# A nanobody against a bacterial YCII-related domain-containing protein

Target sequence: MAQYLLKMIQPVGIVPSFEELAPVMQKLGALQQELASEGSWVFGGGLHQPDSATMVRPGDGSPLITDGPFAEGAEFVGGVTIIDVADLDAALRWAKRYVDVTGLATEVTPFLAGPPGA

Starting nanobody (VHH): QVQLVESGGGSVQAGGSLRLSCAASGNIRSFDVVGWFRQAPGKEREGVAALLRFDGTAYYADSVKGRFTVSLDNAKNTVYLQMNSLKPEDTALYYCAAILRVDGYGFVFPEKYDYWGQGTQVTVSA

A model of the two together, with the target as the first chain:
Amino acid sequence: MAQYLLKMIQPVGIVPSFEELAPVMQKLGALQQELASEGSWVFGGGLHQPDSATMVRPGDGSPLITDGPFAEGAEFVGGVTIIDVADLDAALRWAKRYVDVTGLATEVTPFLAGPPGA
Amino acid sequence: QVQLVESGGGSVQAGGSLRLSCAASGNIRSFDVVGWFRQAPGKEREGVAALLRFDGTAYYADSVKGRFTVSLDNAKNTVYLQMNSLKPEDTALYYCAAILRVDGYGFVFPEKYDYWGQGTQVTVSA
Repeated sequence: MAQYLLKMIQPVGIVPSFEELAPVMQKLGALQQELASEGSWVFGGGLHQPDSATMVRPGDGSPLITDGPFAEGAEFVGGVTIIDVADLDAALRWAKRYVDVTGLATEVTPFLAGPPGA
Repeated sequence: QVQLVESGGGSVQAGGSLRLSCAASGNIRSFDVVGWFRQAPGKEREGVAALLRFDGTAYYADSVKGRFTVSLDNAKNTVYLQMNSLKPEDTALYYCAAILRVDGYGFVFPEKYDYWGQGTQVTVSA
């Protein structure tokens, strides 16, 4: 069993309508419930547009705070989901379903394993 | 206790404009979302617009995109819906509504809203 981070990749500045969001959100809710029924859903949530990001960086004497994301681009991570599944093949099968539901590219990255009870 | 009170409804000819206001008795900044819904006779209540407090992003129904604008005046504790290029199909009872804490895109579902105004009538004649 391993944990994987799924990142839903969204275009910057595209704001979907109610009609575009509602059916997608219903299908995502069903997918989350299916993951939960198998004990595989850990956490998930949507993220605001990158203009809402704030960077806190190392500074001389104290941290520096600046507005905006750490990287600029045409795309951003608009949503995340953490799943607990057997292996990468299992994670990719779930990610394909996220792509089918959202129409969004989905990046899959394994979490580093930590020491038990640490 | 929060109360929402809509105003600014009325009758207008097609192509006209109206601005609806939603005054809150509490601090409007305490809500994650403030939105507008409408209900025409014999139809289900439908979403019109939602404004997210955190980043100021506005979401709209397809039928009103480009014609309606939702905005917030923090100093007056009021949310507005500017309605331009009105059409007879915009005729409805318009409701202001708010979500205290939103989960994801829950603002697209009317059952997720915690507080509702009484509504203001908008009538657009051909």

The starting nanobody met the target in two main areas. CDR2, the adjoining framework and CDR3 surrounded a largely hydrophobic stretch from target Val15 to Gln26, while another part of CDR2 lay against target His48 and Ser52. Numbering is sequential along each chain, with no antibody scheme applied.

All structures and binding effects were computed, with outcomes judged by how a model scored the interface, and nothing was measured. Each mutant was built on the best design so far, called the current lead, and compared with it.

## Aromatic contacts of CDR2 and CDR3

Methionine in place of CDR2 Tyr59 was predicted to bind worse. Like tyrosine, it touched target Val15, Pro16, Phe18 and Leu21, and it added Ser17, although nanobody Phe107 lost target Leu21. A flat, rigid ring may suit this patch better than a flexible chain of similar reach.

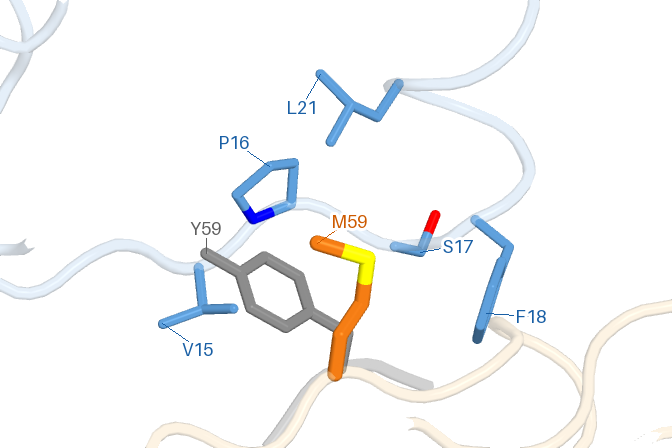
Methionine (orange) in place of Tyr59 (gray), with target Val15, Pro16, Ser17, Phe18 and Leu21 (blue). Here and below, any dashes link polar atoms that lie close in one sampled model; some don't hold up in repeat predictions, and the text doesn't count them.

With glycine in place of CDR3 Tyr105, the score was about the same. The ring had rested on target Leu21 and Met25, whereas glycine only grazed Met25, so that packing seemed dispensable in the starting design.

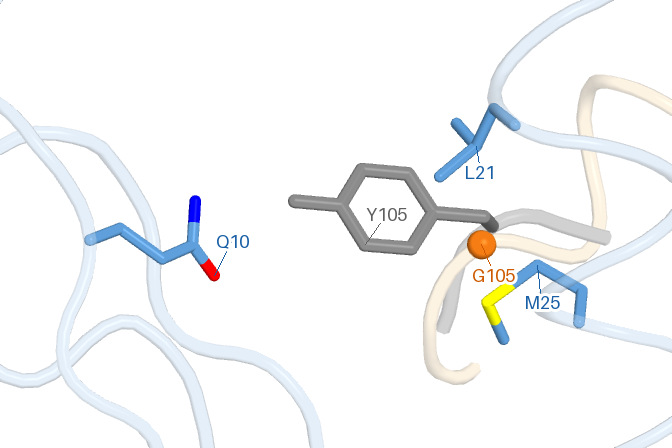
Glycine in place of Tyr105, with target Gln10, Leu21 and Met25.

Valine in place of CDR2 Phe54 made little predicted difference. The smaller hydrophobic side chain kept target His48 and gave up Ser52, apparently at little cost.

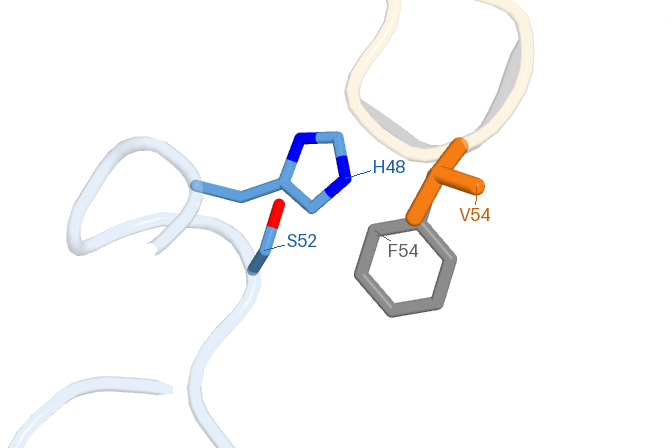
Valine in place of Phe54, with target His48 and Ser52.

## Along CDR3

Tryptophan in place of Gly104 was favored by the calculation. Glycine had made no stable contact, but the indole reached target Met25 in a helix and Met8, Gly45, Gly46 and Gly79 in the strands. Glycines leave a strand's backbone exposed, and a broad ring probably filled the space above them, flanked by the methionines. This mutant became the current lead.

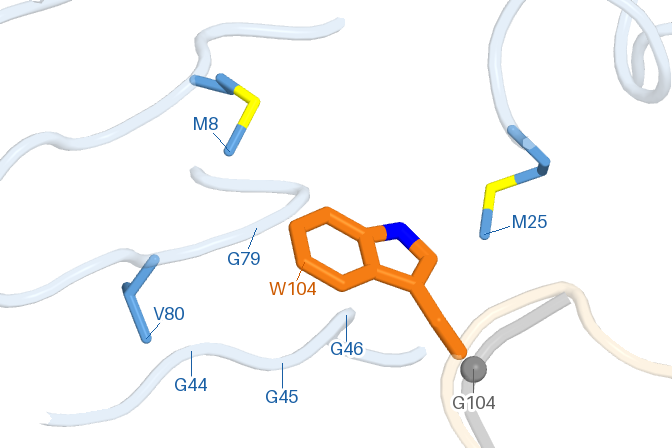
Tryptophan in place of Gly104, with target Met8, Met25, Gly45, Gly46 and Gly79.

Tyrosine in place of Phe109 left predicted binding essentially unchanged. Both rings lay on target Ala22 and Met25. Tyrosine traded packing on Gln26 for hydrogen bonds to the backbone of Ala22 and Gln26, which may only have repaid the cost of shedding water.

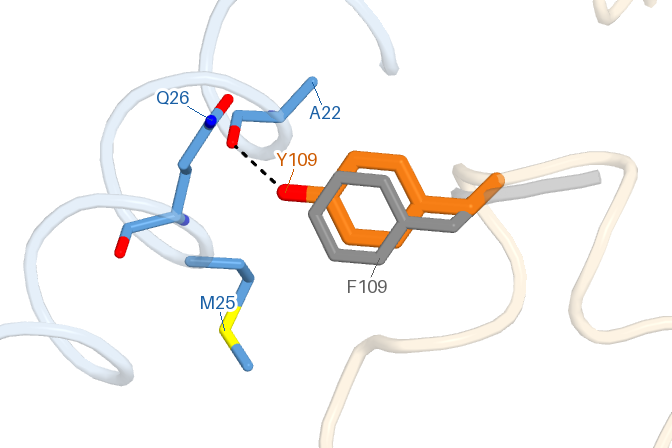
Tyrosine in place of Phe109, with target Ala22, Met25 and Gln26.

The score also held steady with tryptophan in place of Tyr105. The larger ring kept target Leu21 and Met25 and extended to Gln10, while nanobody Trp104 picked up target Gly44. More contact did not amount to a better design.

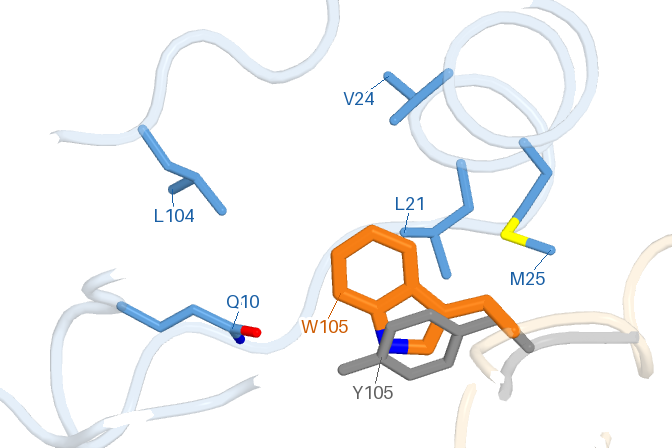
Tryptophan in place of Tyr105, with target Gln10, Leu21, Val24 and Met25.

Arginine in place of Gly106 gave a predicted gain. Where glycine had no lasting contact, arginine lay against target Met25. No salt bridge appeared, so the benefit may have come from its aliphatic stem covering the methionine, or from a less flexible loop. This mutant, carrying Trp104 and Arg106, became the current lead.

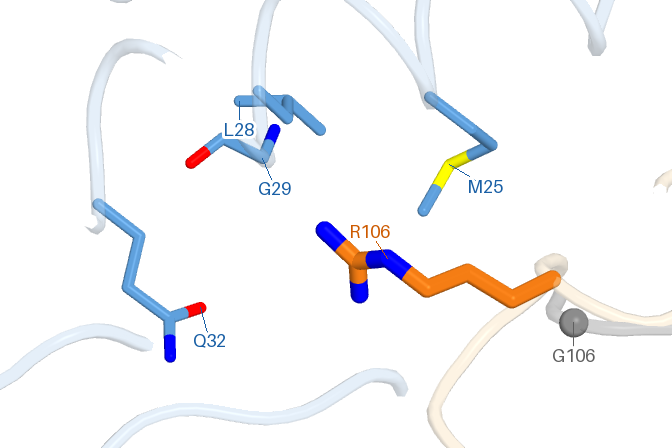
Arginine in place of Gly106, with target Met25, Leu28, Gly29 and Gln32.

Serine in place of Lys112 was neutral by the score. Neither residue engaged the target consistently. Nanobody Arg106 switched from packing on target Met25 to hydrogen bonding with its backbone.

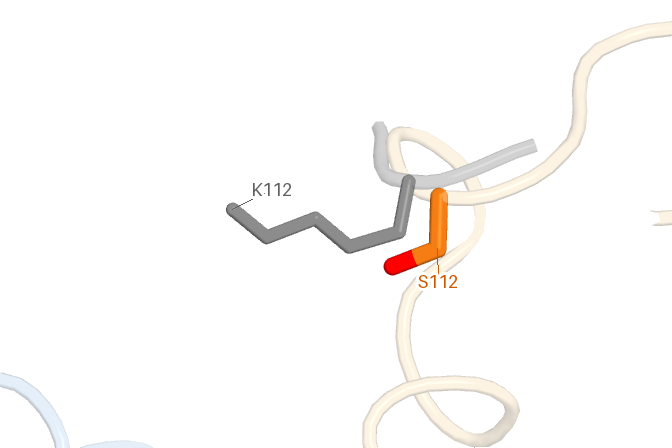
Serine in place of Lys112, with no target residue near enough to show.

## The His48 and Phe18 surfaces

Phenylalanine in place of CDR2 Leu52 scored about level with the current lead. Both side chains leaned on target His48, so the ring found no new partner. Several contacts elsewhere came and went without net effect.

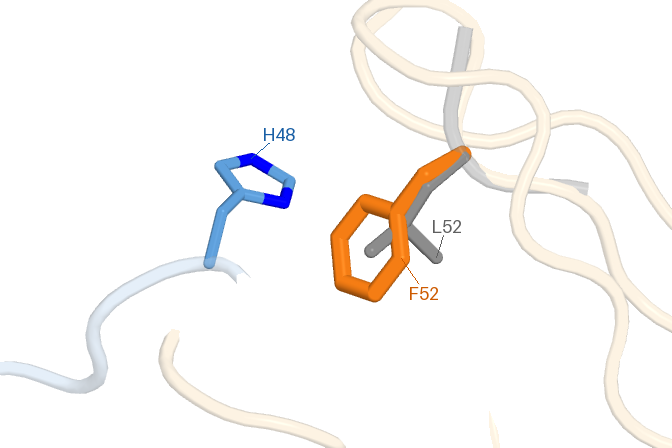
Phenylalanine in place of Leu52, with target His48.

Leucine in place of CDR3 Val108 brought a large predicted loss. Valine had fitted against target Phe18, Leu21 and Ala22, and leucine kept the first two but exchanged Ala22 for Met25. Nanobody Tyr59 lost target Pro16, Trp104 lost target Gly79, and Tyr105 lost a hydrogen bond to target Gln10 that the current lead had acquired. These scattered losses suggested that one extra carbon in a tight spot had shifted the nanobody's seating.

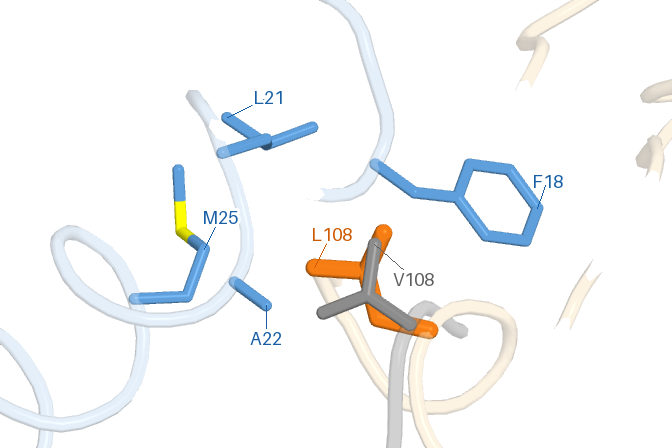
Leucine in place of Val108, with target Phe18, Leu21, Ala22 and Met25.

Glycine in place of Tyr59 was disfavored by the calculation. The ring's cover of target Val15, Pro16, Phe18 and Leu21 shrank to marginal contact with Val15 and Phe18, probably leaving hydrophobic surface exposed. New hydrogen bonds from nanobody Asp55 and Asp103 to the target backbone did not compensate, and nanobody Asp62 came near the like charge of target Glu20.

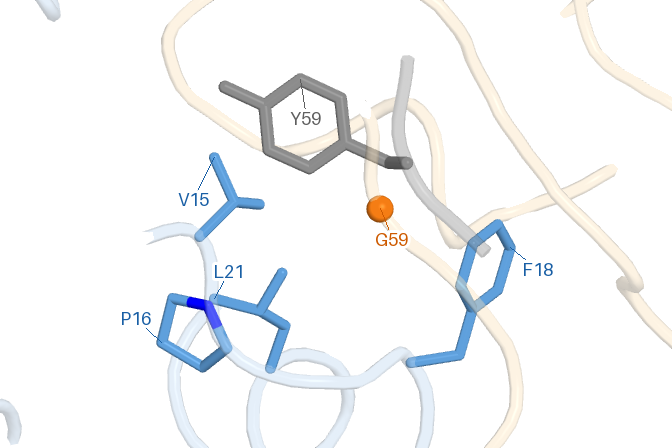
Glycine in place of Tyr59, with target Val15, Pro16, Phe18 and Leu21.

The mutant with leucine in place of CDR2 Asp55 was inferior by the score. Leucine touched target His48 and Ser52 but could not keep aspartate's hydrogen bond to His48. Nanobody Thr57 bonded to the histidine instead and left target Val15, while Phe54 lost both its contacts. The aspartate may therefore have helped position the whole loop.

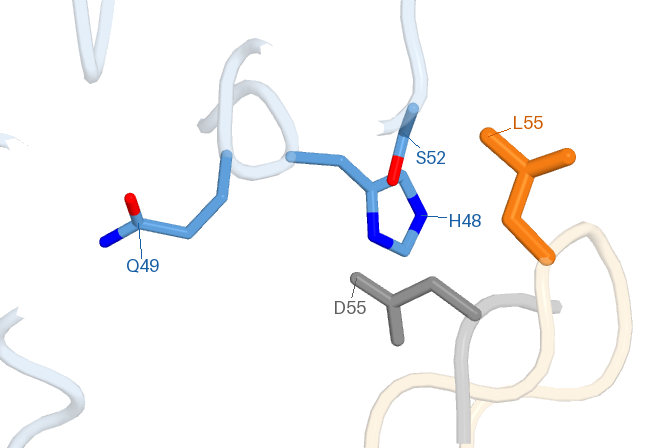
Leucine in place of Asp55, with target His48, Gln49 and Ser52.

## Around Leu21 and Met25

Tyrosine in place of Phe109, now alongside Arg106, produced no clear predicted change. It again kept target Ala22 and Met25 and swapped packing on Gln26 for backbone hydrogen bonds to Ala22 and Gln26. The two rings appeared interchangeable.

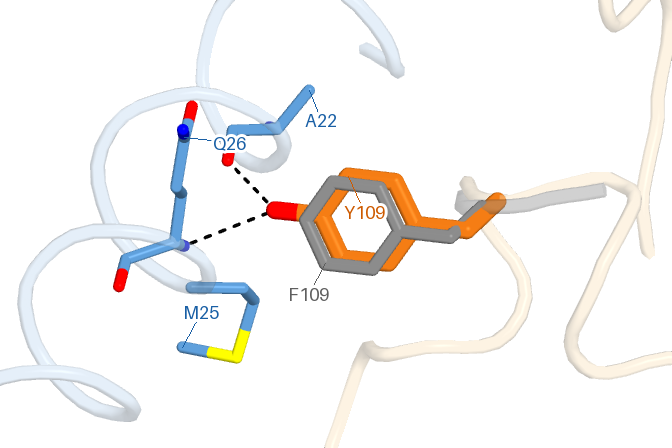
Tyrosine in place of Phe109 in the Arg106 design, with target Ala22, Met25 and Gln26.

Leucine in place of Tyr105 was neither favored nor disfavored by the calculation. It preserved the packing on target Leu21 and Met25 without the hydrogen bond to Gln10. That bond seemed expendable, though new ones from nanobody Asp55 and Arg106 to the target backbone may have offset it.

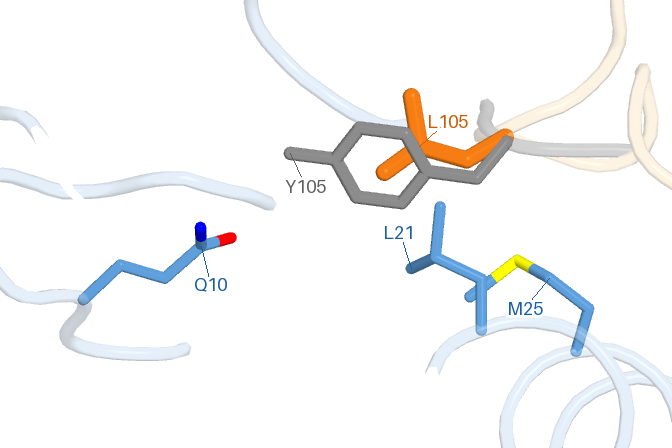
Leucine in place of Tyr105, with target Gln10, Leu21 and Met25.

Arginine in place of Tyr59 was predicted to bind far worse. It retained target Val15 and Phe18 but lost Pro16 and Leu21, and nanobody Phe54, Thr57 and Trp104 each shed a contact. An unpaired charge on a hydrophobic patch could explain why this replacement cost more than methionine or glycine.

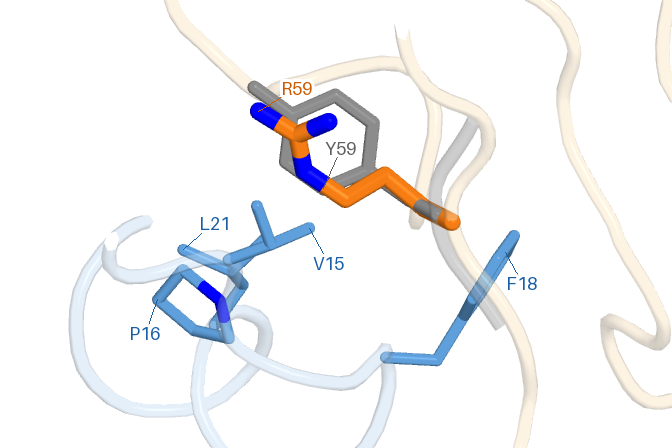
Arginine in place of Tyr59, with target Val15, Pro16, Phe18 and Leu21.

## The strands and neighboring contacts

Glutamine in place of Trp104 led to a predicted loss. It reached only target Gly45, giving up Met8, Met25, Gly46 and Gly79, and nanobody Tyr105 lost its bond to target Gln10. Like the original glycine, this narrow polar side chain apparently could not cover the surface as the indole had.

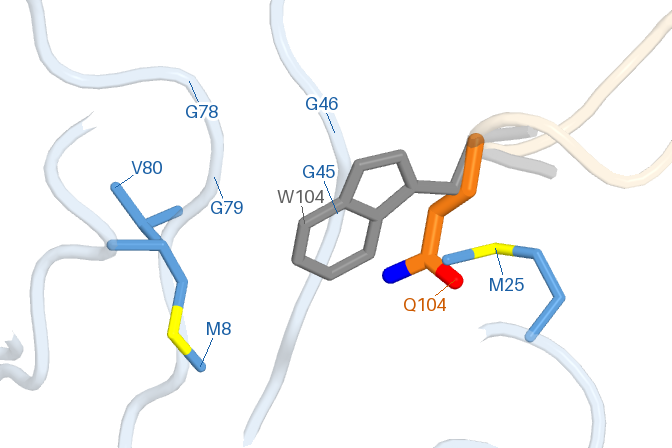
Glutamine in place of Trp104, with target Met8, Met25, Gly45, Gly46 and Gly79.

With threonine in place of Phe54, the nanobody was predicted to bind worse. Threonine stayed on target His48 and added a hydrogen bond to it, but lost Ser52. Similarly sized valine had lost Ser52 without penalty, so polarity was the likelier cause, although valine had been tried in the starting design.

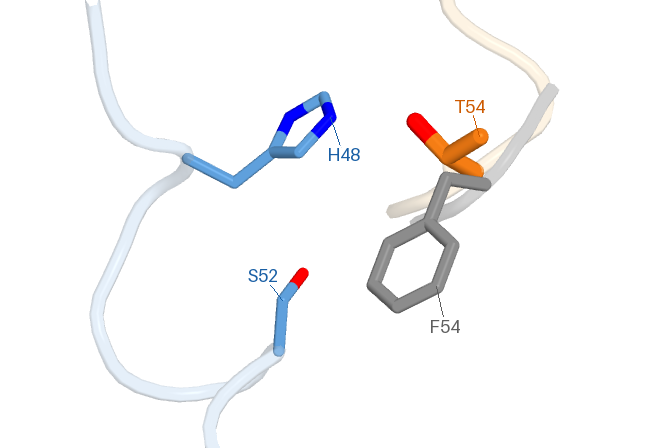
Threonine in place of Phe54, with target His48 and Ser52.

Valine in place of Tyr105 was strongly disfavored by the calculation. It kept target Met25 but lost Leu21 and the bond to Gln10, and nanobody Arg106 came off target Met25. Lost contacts alone did not explain this, since glycine had been tolerated in the starting design. Valine's branching next to the backbone may have strained the loop.

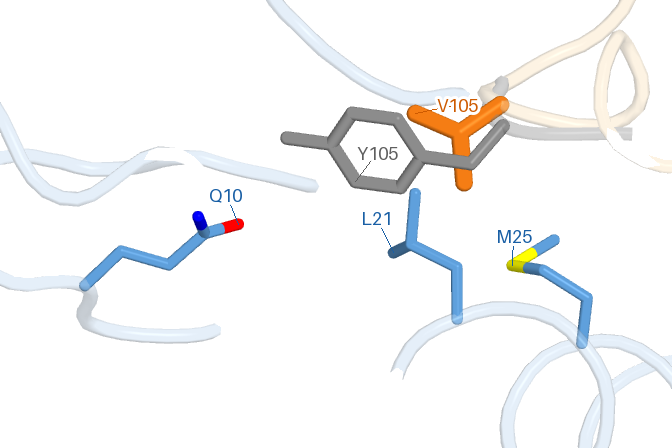
Valine in place of Tyr105, with target Gln10, Leu21 and Met25.

## What the target wants from a binder

The best design carried tryptophan in place of Gly104 and arginine in place of Gly106. It was far superior to the starting nanobody by the score, and its interface was modelled with confidence.

Final nanobody: QVQLVESGGGSVQAGGSLRLSCAASGNIRSFDVVGWFRQAPGKEREGVAALLRFDGTAYYADSVKGRFTVSLDNAKNTVYLQMNSLKPEDTALYYCAAILRVDWYRFVFPEKYDYWGQGTQVTVSA

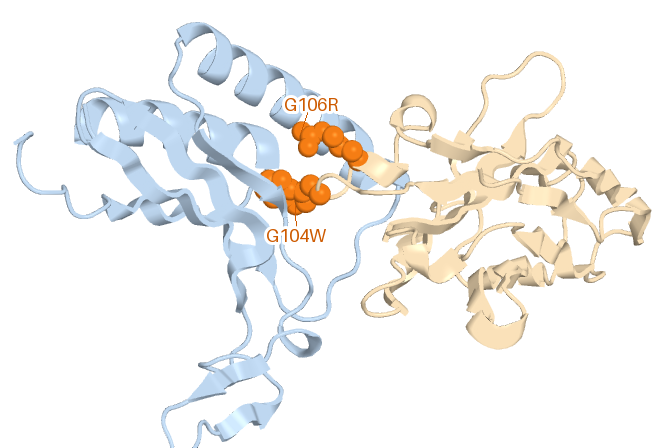
The final complex, with the target in pale blue, the nanobody in pale orange, and its Trp104 and Arg106 side chains as orange spheres.

The predictions favored close coverage of the target's hydrophobic surfaces. That meant tryptophan at nanobody position 104 over the glycine-rich strands, arginine at 106 against target Met25, tyrosine at 59 across the patch from target Val15 to Leu21, and compact valine at 108. Beside target His48, they favored hydrogen-bonding aspartate at nanobody position 55 and nonpolar side chains at 52 and 54. Position 109 accepted either phenylalanine or tyrosine, 112 accepted serine, and 105 tolerated several sizes.

The replacements most disfavored were arginine at 59, the larger leucine at 108 and valine at 105. The predictions also argued against removing the ring at 59, placing polar side chains at 54 or 104, and making 55 hydrophobic. Extra hydrogen bonds alone brought no predicted gain, and both improvements came where a side chain took the place of a CDR3 glycine and made new packing contacts.